# A helical minibinder against Bacillus sigma-70

The target was a sequence from Bacillus sigma-70, the RNA polymerase subunit that directs promoter recognition.

Target sequence: MSRPADQIEKIYEEYFQEITKYLYRRTGNMETAKDLAQDVFMKALHGLSSFKGHSSMKTWLYTIAYHTFVNDYRRKIKWTFTNVEEIDFLEQQSFRTPEDHIEKQADIERLWHHIYQLKDSYREVLILRDIQELSYEEVAEILNWTLSKVKTTLHRARLELKRMLHCEEFNK

Starting binder, 78 residues: MSLSELERNRAYLLYLYIKEFRELGVSKESATRLALKMVKNMSPEYIRFLGIAAAKKFGLSEELIKKAAKMVEEFEKQ

Computed backbone of the complex, before any changes:
């Protein structure tokens, strides 16, 4: 019978890749993302006895990850998508054919260049909701926003991204 | 090149992580596997950073480094 504390190993195996992907999408650097993820899971281990289950384990880990990024790394990162292979590698876990891979790679690169240009709050909510596929309620908990603010900010972020993509087409 | 310095810091962090995990109630087997996975995923710069922080907090000990290196070697034989 496993000890309660042994659950952290299972939690790590279940969530490490997802948390690393999130942190990579925020930092633009895979080594930095992995290092931050280790810090997130150390913090989770120390906080596990205090975890009351008021939020899901997933939401709780994302909250730790968000604050670790904001408090420790946001100001030091010059985020760029110069390493398309790392982004592509993370997205490719859902792809099976070379043809789909090539087309998705070009679209993904274009999309991420525009996401990078968004202001922080738009990028934050887009990544959590539209890329990581967290619910509106989960995003609200992670960001400490009202549900209304999440919905409004996300709507504005999607419109701005659409405007950027549409503007690029007109300038051709 | 000081590959032994990086290996020493890696072993030291592994020992400290296992010790910390054990103090929090993680079993020896789980603590060892988790520590190895976490340290394996760290960059050399992060290992050095954490090694310096650990040395300030706990004191650097050649005995502990040698003990940790043996533990890693034994685990890798599995």
């Amino acid at each position: 019978m496993s000890r309660p504390a042994d659950q952290i190993e299972k939690i790590y195996e279940e969530y490490f890749q997802e948390i690393t992907k999130y942190l990579y999408r925020r930092t633009g650097n895979m080594e930095t993302a992995k290092d931050l993820a280790q810090d997130v899971f150390m913090k989770a281990l120390h906080g596990l006895s205090s975890f009351k289950g008021h939020s899901s384990m997933k939401t709780w880990l994302y909250t730790i990850a968000y604050h670790t990024f904001v408090n420790d790394y946001r100001r030091k990162i010059k985020w760029t998508f110069t390493n398309v292979e790392e982004i592509d590698f993370l997205e490719q876990q859902s792809f099976r054919t070379p043809e789909d891979h090539i087309e998705k790679q070009a679209d993904i690169e274009r999309l991420w260049h525009h996401i990078y240009q968004l202001k922080d709050s738009y990028r934050e909510v887009l990544i959590l909701r539209d890329i990581q596929e967290l619910s509106y309620e989960e995003v609200a908990e992670i960001l400490n926003w009202t549900l209304s603010k999440v919905k409004t900010t996300l709507h504005r972020a999607r419109l701005e991204l659409k405007r950027m993509l549409h503007c690029e087409e007109f300038n051709k | 090149m000081s590959l032994s310095e990086l290996e020493r810091n890696r072993a030291y962090l592994l020992y400290l992580y296992i010790k910390e995990f054990r103090e929090l109630g993680v079993s020896k087997e789980s603590a060892t596997r988790l520590a190895l996975k976490m340290v394996k995923n760290m960059s050399p710069e992060y290992i050095r950073f954490l090694g310096i922080a650990a040395a300030k907090k706990f004191g650097l000990s050649e005995e502990l480094i040698k003990k940790a290196a043996k533990m890693v070697e034994e685990f890798e034989k599995q």

The site comprised helical stretches of the target, around A5 to F16 and E31 to H46, and a strand and loop around K78 to T82. Every structure and binding outcome described here came from computation, and nothing was measured. Residues belong to the binder unless assigned to the target.

## Design 1: E20Y/S30K

E20Y/S30K altered helices 1 and 2 of the starting binder, the first parent sequence, whose placement was too uncertain to assign contacts. The result was a poorer predicted binder. It also lacked a reliable pose, leaving the decline unexplained.

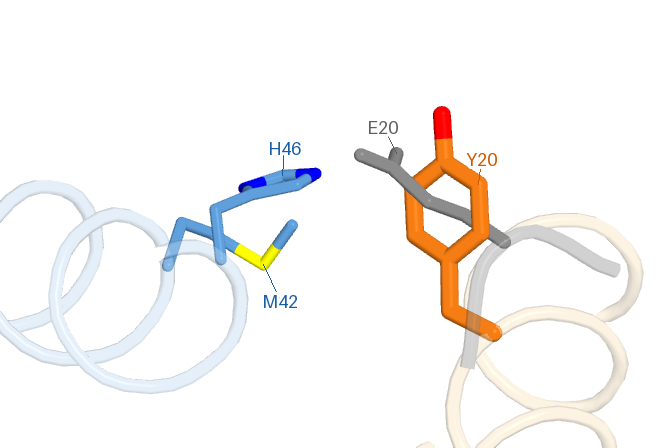
E20Y with target M42 and H46, showing the old side chain in gray, the new in orange and target residues in blue. The close-ups each come from a single predicted structure, whose polar contacts are dashed; the description keeps to bonds found in a majority of the models.

## Design 2: Y17I/S30Y/Y46W

Y17I/S30Y/Y46W changed one residue in each helix, none with a known partner. These mutations were expected to reduce affinity. The binder's placement remained unresolved and offered no reason.

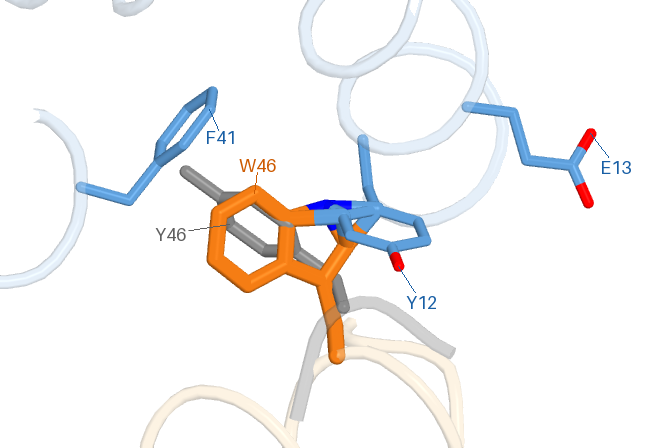
Y46W, superimposed, with target Y12, E13 and F41.

## Design 3: E20I/N41D/F58S

E20I/N41D/F58S removed one acid, introduced another and took away an aromatic ring, again at positions without assignable contacts. The design was expected to be a weaker binder. No dependable complex emerged to show why.

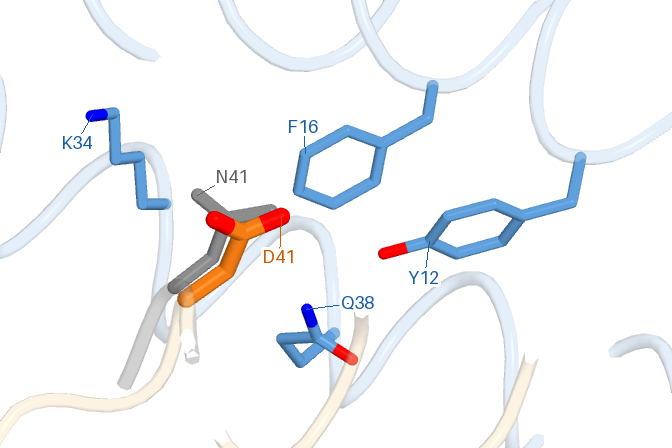
N41D with target Y12, F16, K34 and Q38.

## Design 4: L13V/L16G

L13V/L16G shrank two leucines of helix 1 whose partners were likewise undefined. The pair was expected to enhance affinity greatly, and this design became the parent sequence.

The binder now adopted a well-defined pose, with V13 and G16 just grazing target F81. One or both leucines had probably crowded that ring and kept the helix from settling. Glycine usually destabilizes a helix, but the space gained may have outweighed that cost.

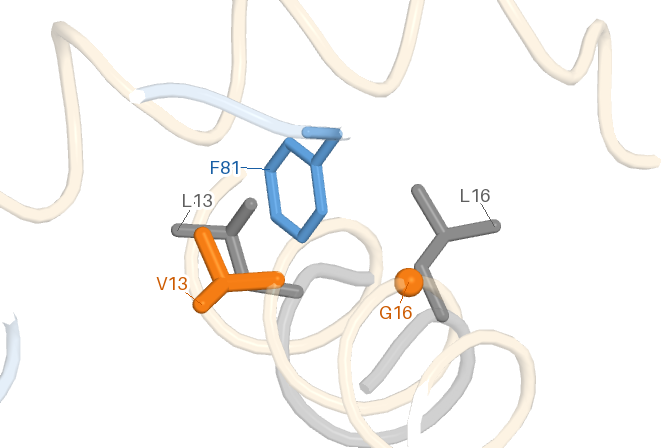
L13V/L16G, superimposed, with target F81.

## Design 5: V13W/G25W

V13W/G25W replaced V13, which brushed target F81, and the loop residue G25, which lay at the edge of target A5 and D6. A far poorer predicted binder resulted. The defined pose disappeared, plausibly because an indole could not fit at one or both positions, or because the loop needed glycine's flexibility.

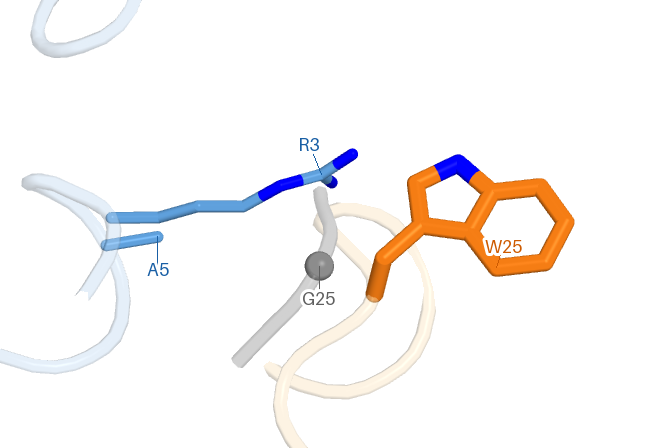
G25W with target R3 and A5.

## Design 6: G16L/S27E/M42Y

Before G16L/S27E/M42Y, G16 skimmed target F81, S27 hydrogen-bonded to target D6 through backbone and side chain, and binder M42 rested on target Q38. The mutations were expected to reduce affinity sharply.

The binder could no longer be placed reliably. Restoring leucine may have crowded target F81 again, while glutamate would have faced the like charge of target D6.

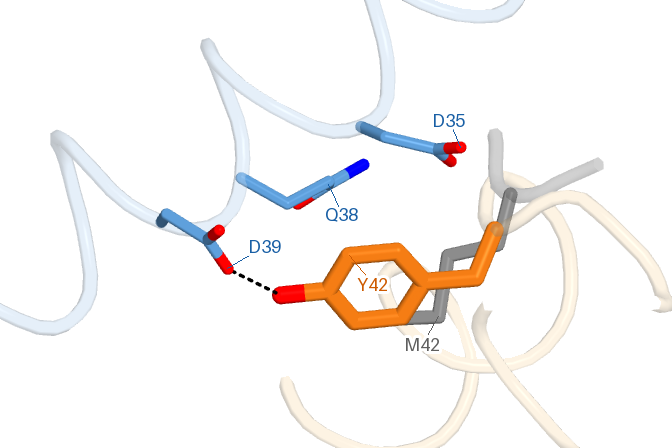
M42Y with target D35, Q38 and D39.

## Design 7: F21L/L24I/L50F

F21L/L24I/L50F reshaped three hydrophobic residues. F21 had packed against target M42 and L45, L24 against target L45 and H46, and L50 against target T80 and F81. This design was expected to be a much weaker binder.

L21 and I24 kept only target L45, and F50 scarcely reached target D39. The binder shifted, gaining Y46 packing with target D39 but losing contacts at S27, L34 and M38. Shape apparently mattered as well as hydrophobicity.

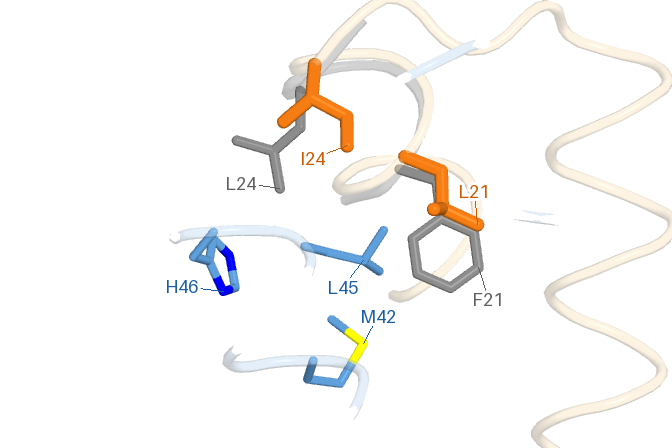
F21L/L24I with target M42, L45 and H46.

## Design 8: R33K/S43V/E45K

R33K/S43V/E45K involved residues facing acids: R33 formed a salt bridge with target E9, S43 touched target E31 and hydrogen-bonded to target D35, and E45 sat near target E31. Affinity was expected to fall steeply.

K45 turned a repulsion into a salt bridge, and M38 and K57 gained hydrogen bonds. However, K33 kept only packing, V43 lost the bonds to target D35, and S30 lost its bond to target E9. These polar losses probably outweighed the gains.

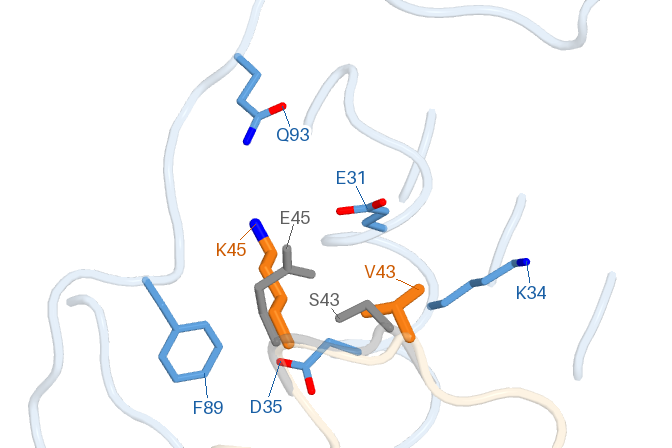
S43V/E45K with target E31, K34 and D35.

## Design 9: Y46R/A54V

Y46R/A54V altered helix 3, where Y46 lay against target D35 and K78 and hydrogen-bonded to target D39, and A54 met target F81. The design was a much poorer predicted binder.

R46 retained target D35 and formed a salt bridge with target D39 but left target K78, while V54 had no lasting contact. The new charge pair seemingly could not compensate for losing the tyrosine ring, alanine's close fit, or both.

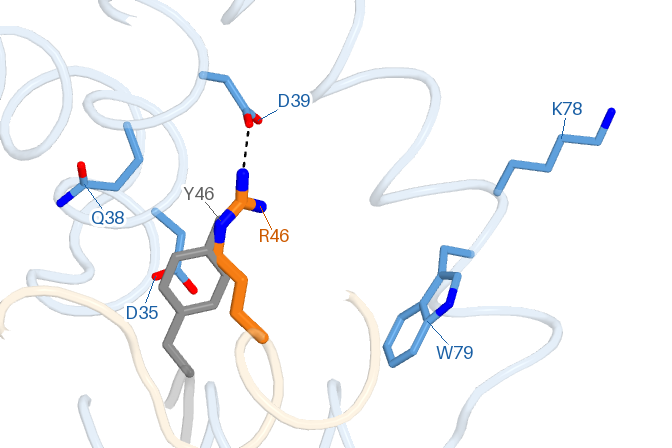
Y46R with target D35, D39 and K78.

## Design 10: F21D/L34I/L50V

F21D/L34I/L50V changed F21, on target M42 and L45; L34, on target I8, E9 and Y12; and L50, on target T80 and F81. The combination was expected to reduce affinity severely. No trustworthy pose remained. Burying aspartate against nonpolar residues was a likely penalty, although the two beta-branched replacements could also have disturbed their helices.

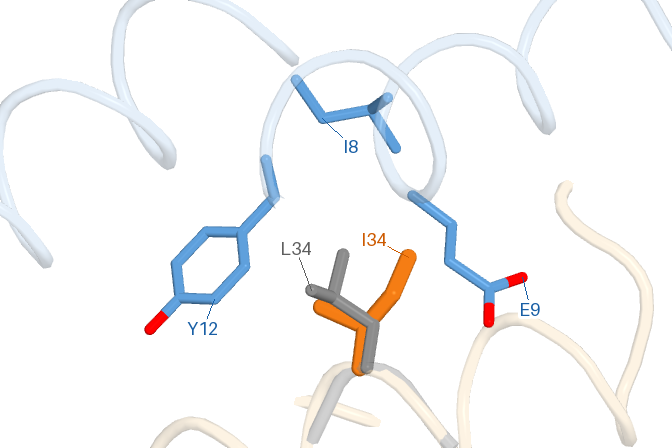
L34I, superimposed, with target I8, E9 and Y12.

## Design 11: L24P/S27V/A54Q

L24P/S27V/A54Q replaced the leucine beside target L45 and H46, the serine bonded to target D6 and the alanine against target F81. A far weaker binder was expected.

None of the new residues held a steady contact. The binder moved, bringing K28 and A31 onto target A5 and pulling E20 and F21 off target M42. Proline may have distorted helix 1, and valine lacked serine's hydrogen-bonding hydroxyl.

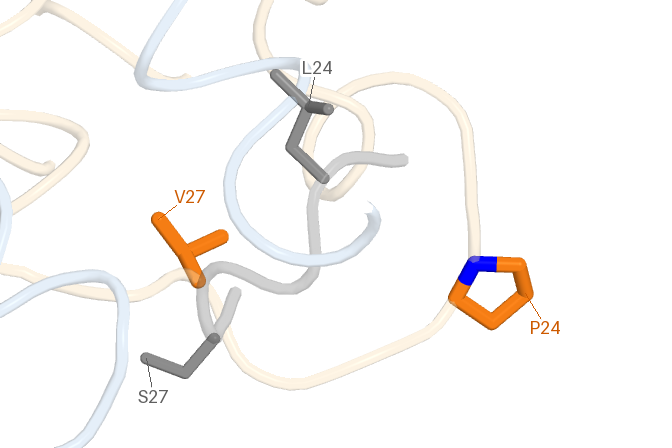
L24P/S27V, superimposed, with no target residue near enough to draw.

## Design 12: V26E/E45R/F49K

In the parent sequence, the residues changed by V26E/E45R/F49K lay on target A5, near target E31, and against target K78 and T80, respectively. This set was expected to reduce affinity greatly.

The pose became uncertain. Any relief of repulsion at position 45 may have been overwhelmed by placing an acid near target D6 and a base near target K78.

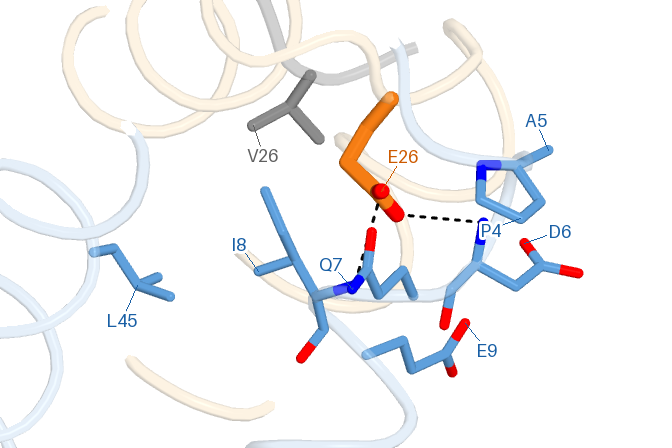
V26E with target A5, D6 and E9.

## Design 13: L24N/M42A/S43R

L24N/M42A/S43R replaced L24, against target L45 and H46; binder M42, against target Q38; and S43, which engaged target E31 and D35. The design was a better predicted binder and became the parent sequence.

R43 formed salt bridges with both acids and hydrogen-bonded to the backbone of target E31. N24 kept target L45, while A42 only grazed target Q38. Elsewhere, V13, V26 and K37 gained packing, and E45 no longer crowded target E31. Arginine's fit to the acidic patch was a plausible cause, though the mutations were not separated.

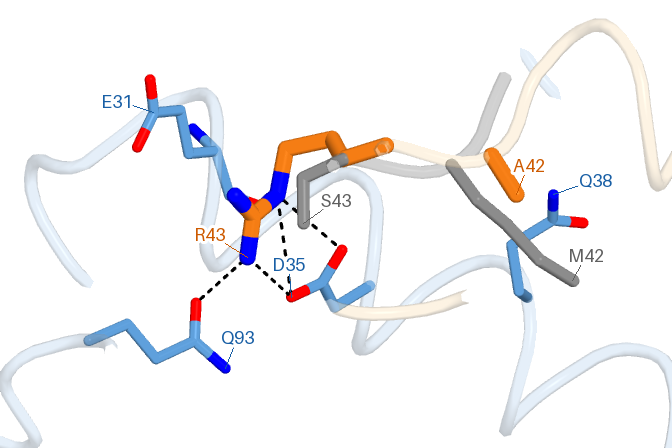
M42A/S43R with target E31, D35 and Q38.

## Design 14: G16W/Y17L/R22W

G16W/Y17L/R22W altered helix 1, where G16 lightly touched target F81, Y17 packed against target M42 and F81, and R22 approached the like charge of target R3. It was expected to be a much weaker binder. No reliable pose survived, as with leucine at position 16, again suggesting little room beside target F81. Losing the Y17 ring may have contributed.

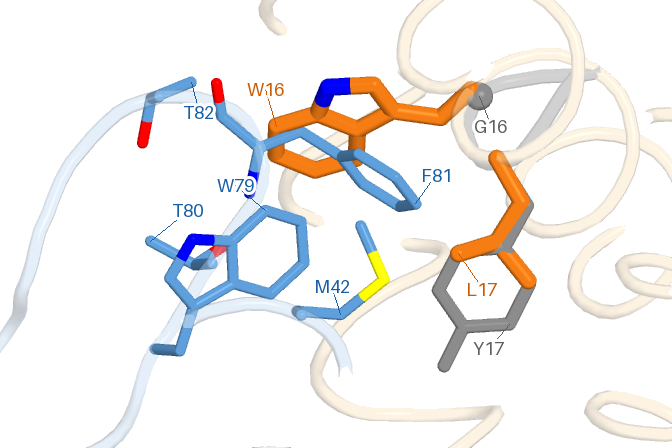
G16W/Y17L, superimposed, with target M42, W79 and F81.

## Design 15: Y17K/A53K

Y17K/A53K put lysines in place of Y17, which spanned target M42 and F81, and A53, which skirted target T80 and T82. The pair was expected to reduce affinity.

K17 merely brushed target Q38 and M42, K53 found no stable partner, and V13 and E20 lost some packing. A flexible, charged chain was probably a poor substitute for a ring between nonpolar residues.

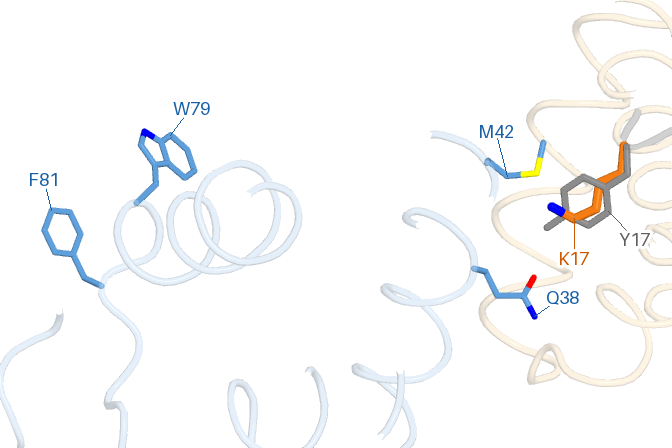
Y17K with target Q38, M42, W79 and F81.

## Design 16: R22K/R43L/L50V

R22K/R43L/L50V changed R22, near target R3; R43, bridging target E31 and D35; and L50, now against target W79 and T80. The outcome was a poorer predicted binder.

K22 made no persistent contact, L43 only packed against target E31, and V50 moved onto target F81, which lost packing with V13 and K57. The missing salt bridges and the rearranged packing could each have contributed.

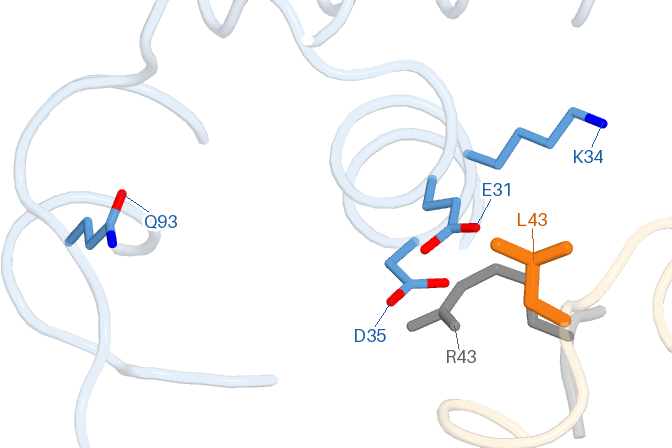
R43L with target E31, K34 and D35.

## What the target favored

Design 13 was the best predicted binder, carrying L13V/L16G/L24N/M42A/S43R, and was expected to be far stronger than the starting binder.

Final sequence: MSLSELERNRAYVLYGYIKEFRENGVSKESATRLALKMVKNARPEYIRFLGIAAAKKFGLSEELIKKAAKMVEEFEKQ

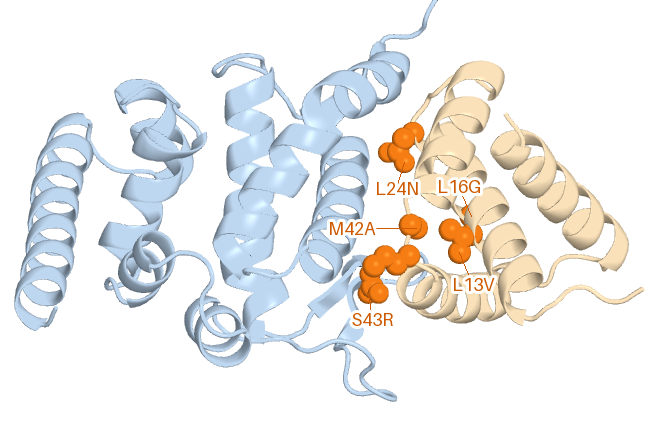
The final complex, with the target pale blue, the binder pale orange and side chains differing from the start as orange spheres.

The predictions favored a closely fitted nonpolar center: small residues at positions 13, 16 and 54 around target F81, aromatic Y17 and F21 over target M42, and F49 and L50 along the target strand. L34 and M38 packed against target Y12, and F58 against target F81.

Around this center, they favored hydrogen-bond donors and positive charges facing the target's acids: S27 at target D6, S30, R33 and K37 at target E9, R43 at target E31 and D35, and Y46 at target D39.

Because mutations always came in groups, individual preferences remained inferences. Together, the predictions argued against bulk beside target F81, charges replacing the central aromatic rings, acids near target D6, nonpolar residues at position 43, and salt bridges gained at the expense of existing packing and hydrogen bonds.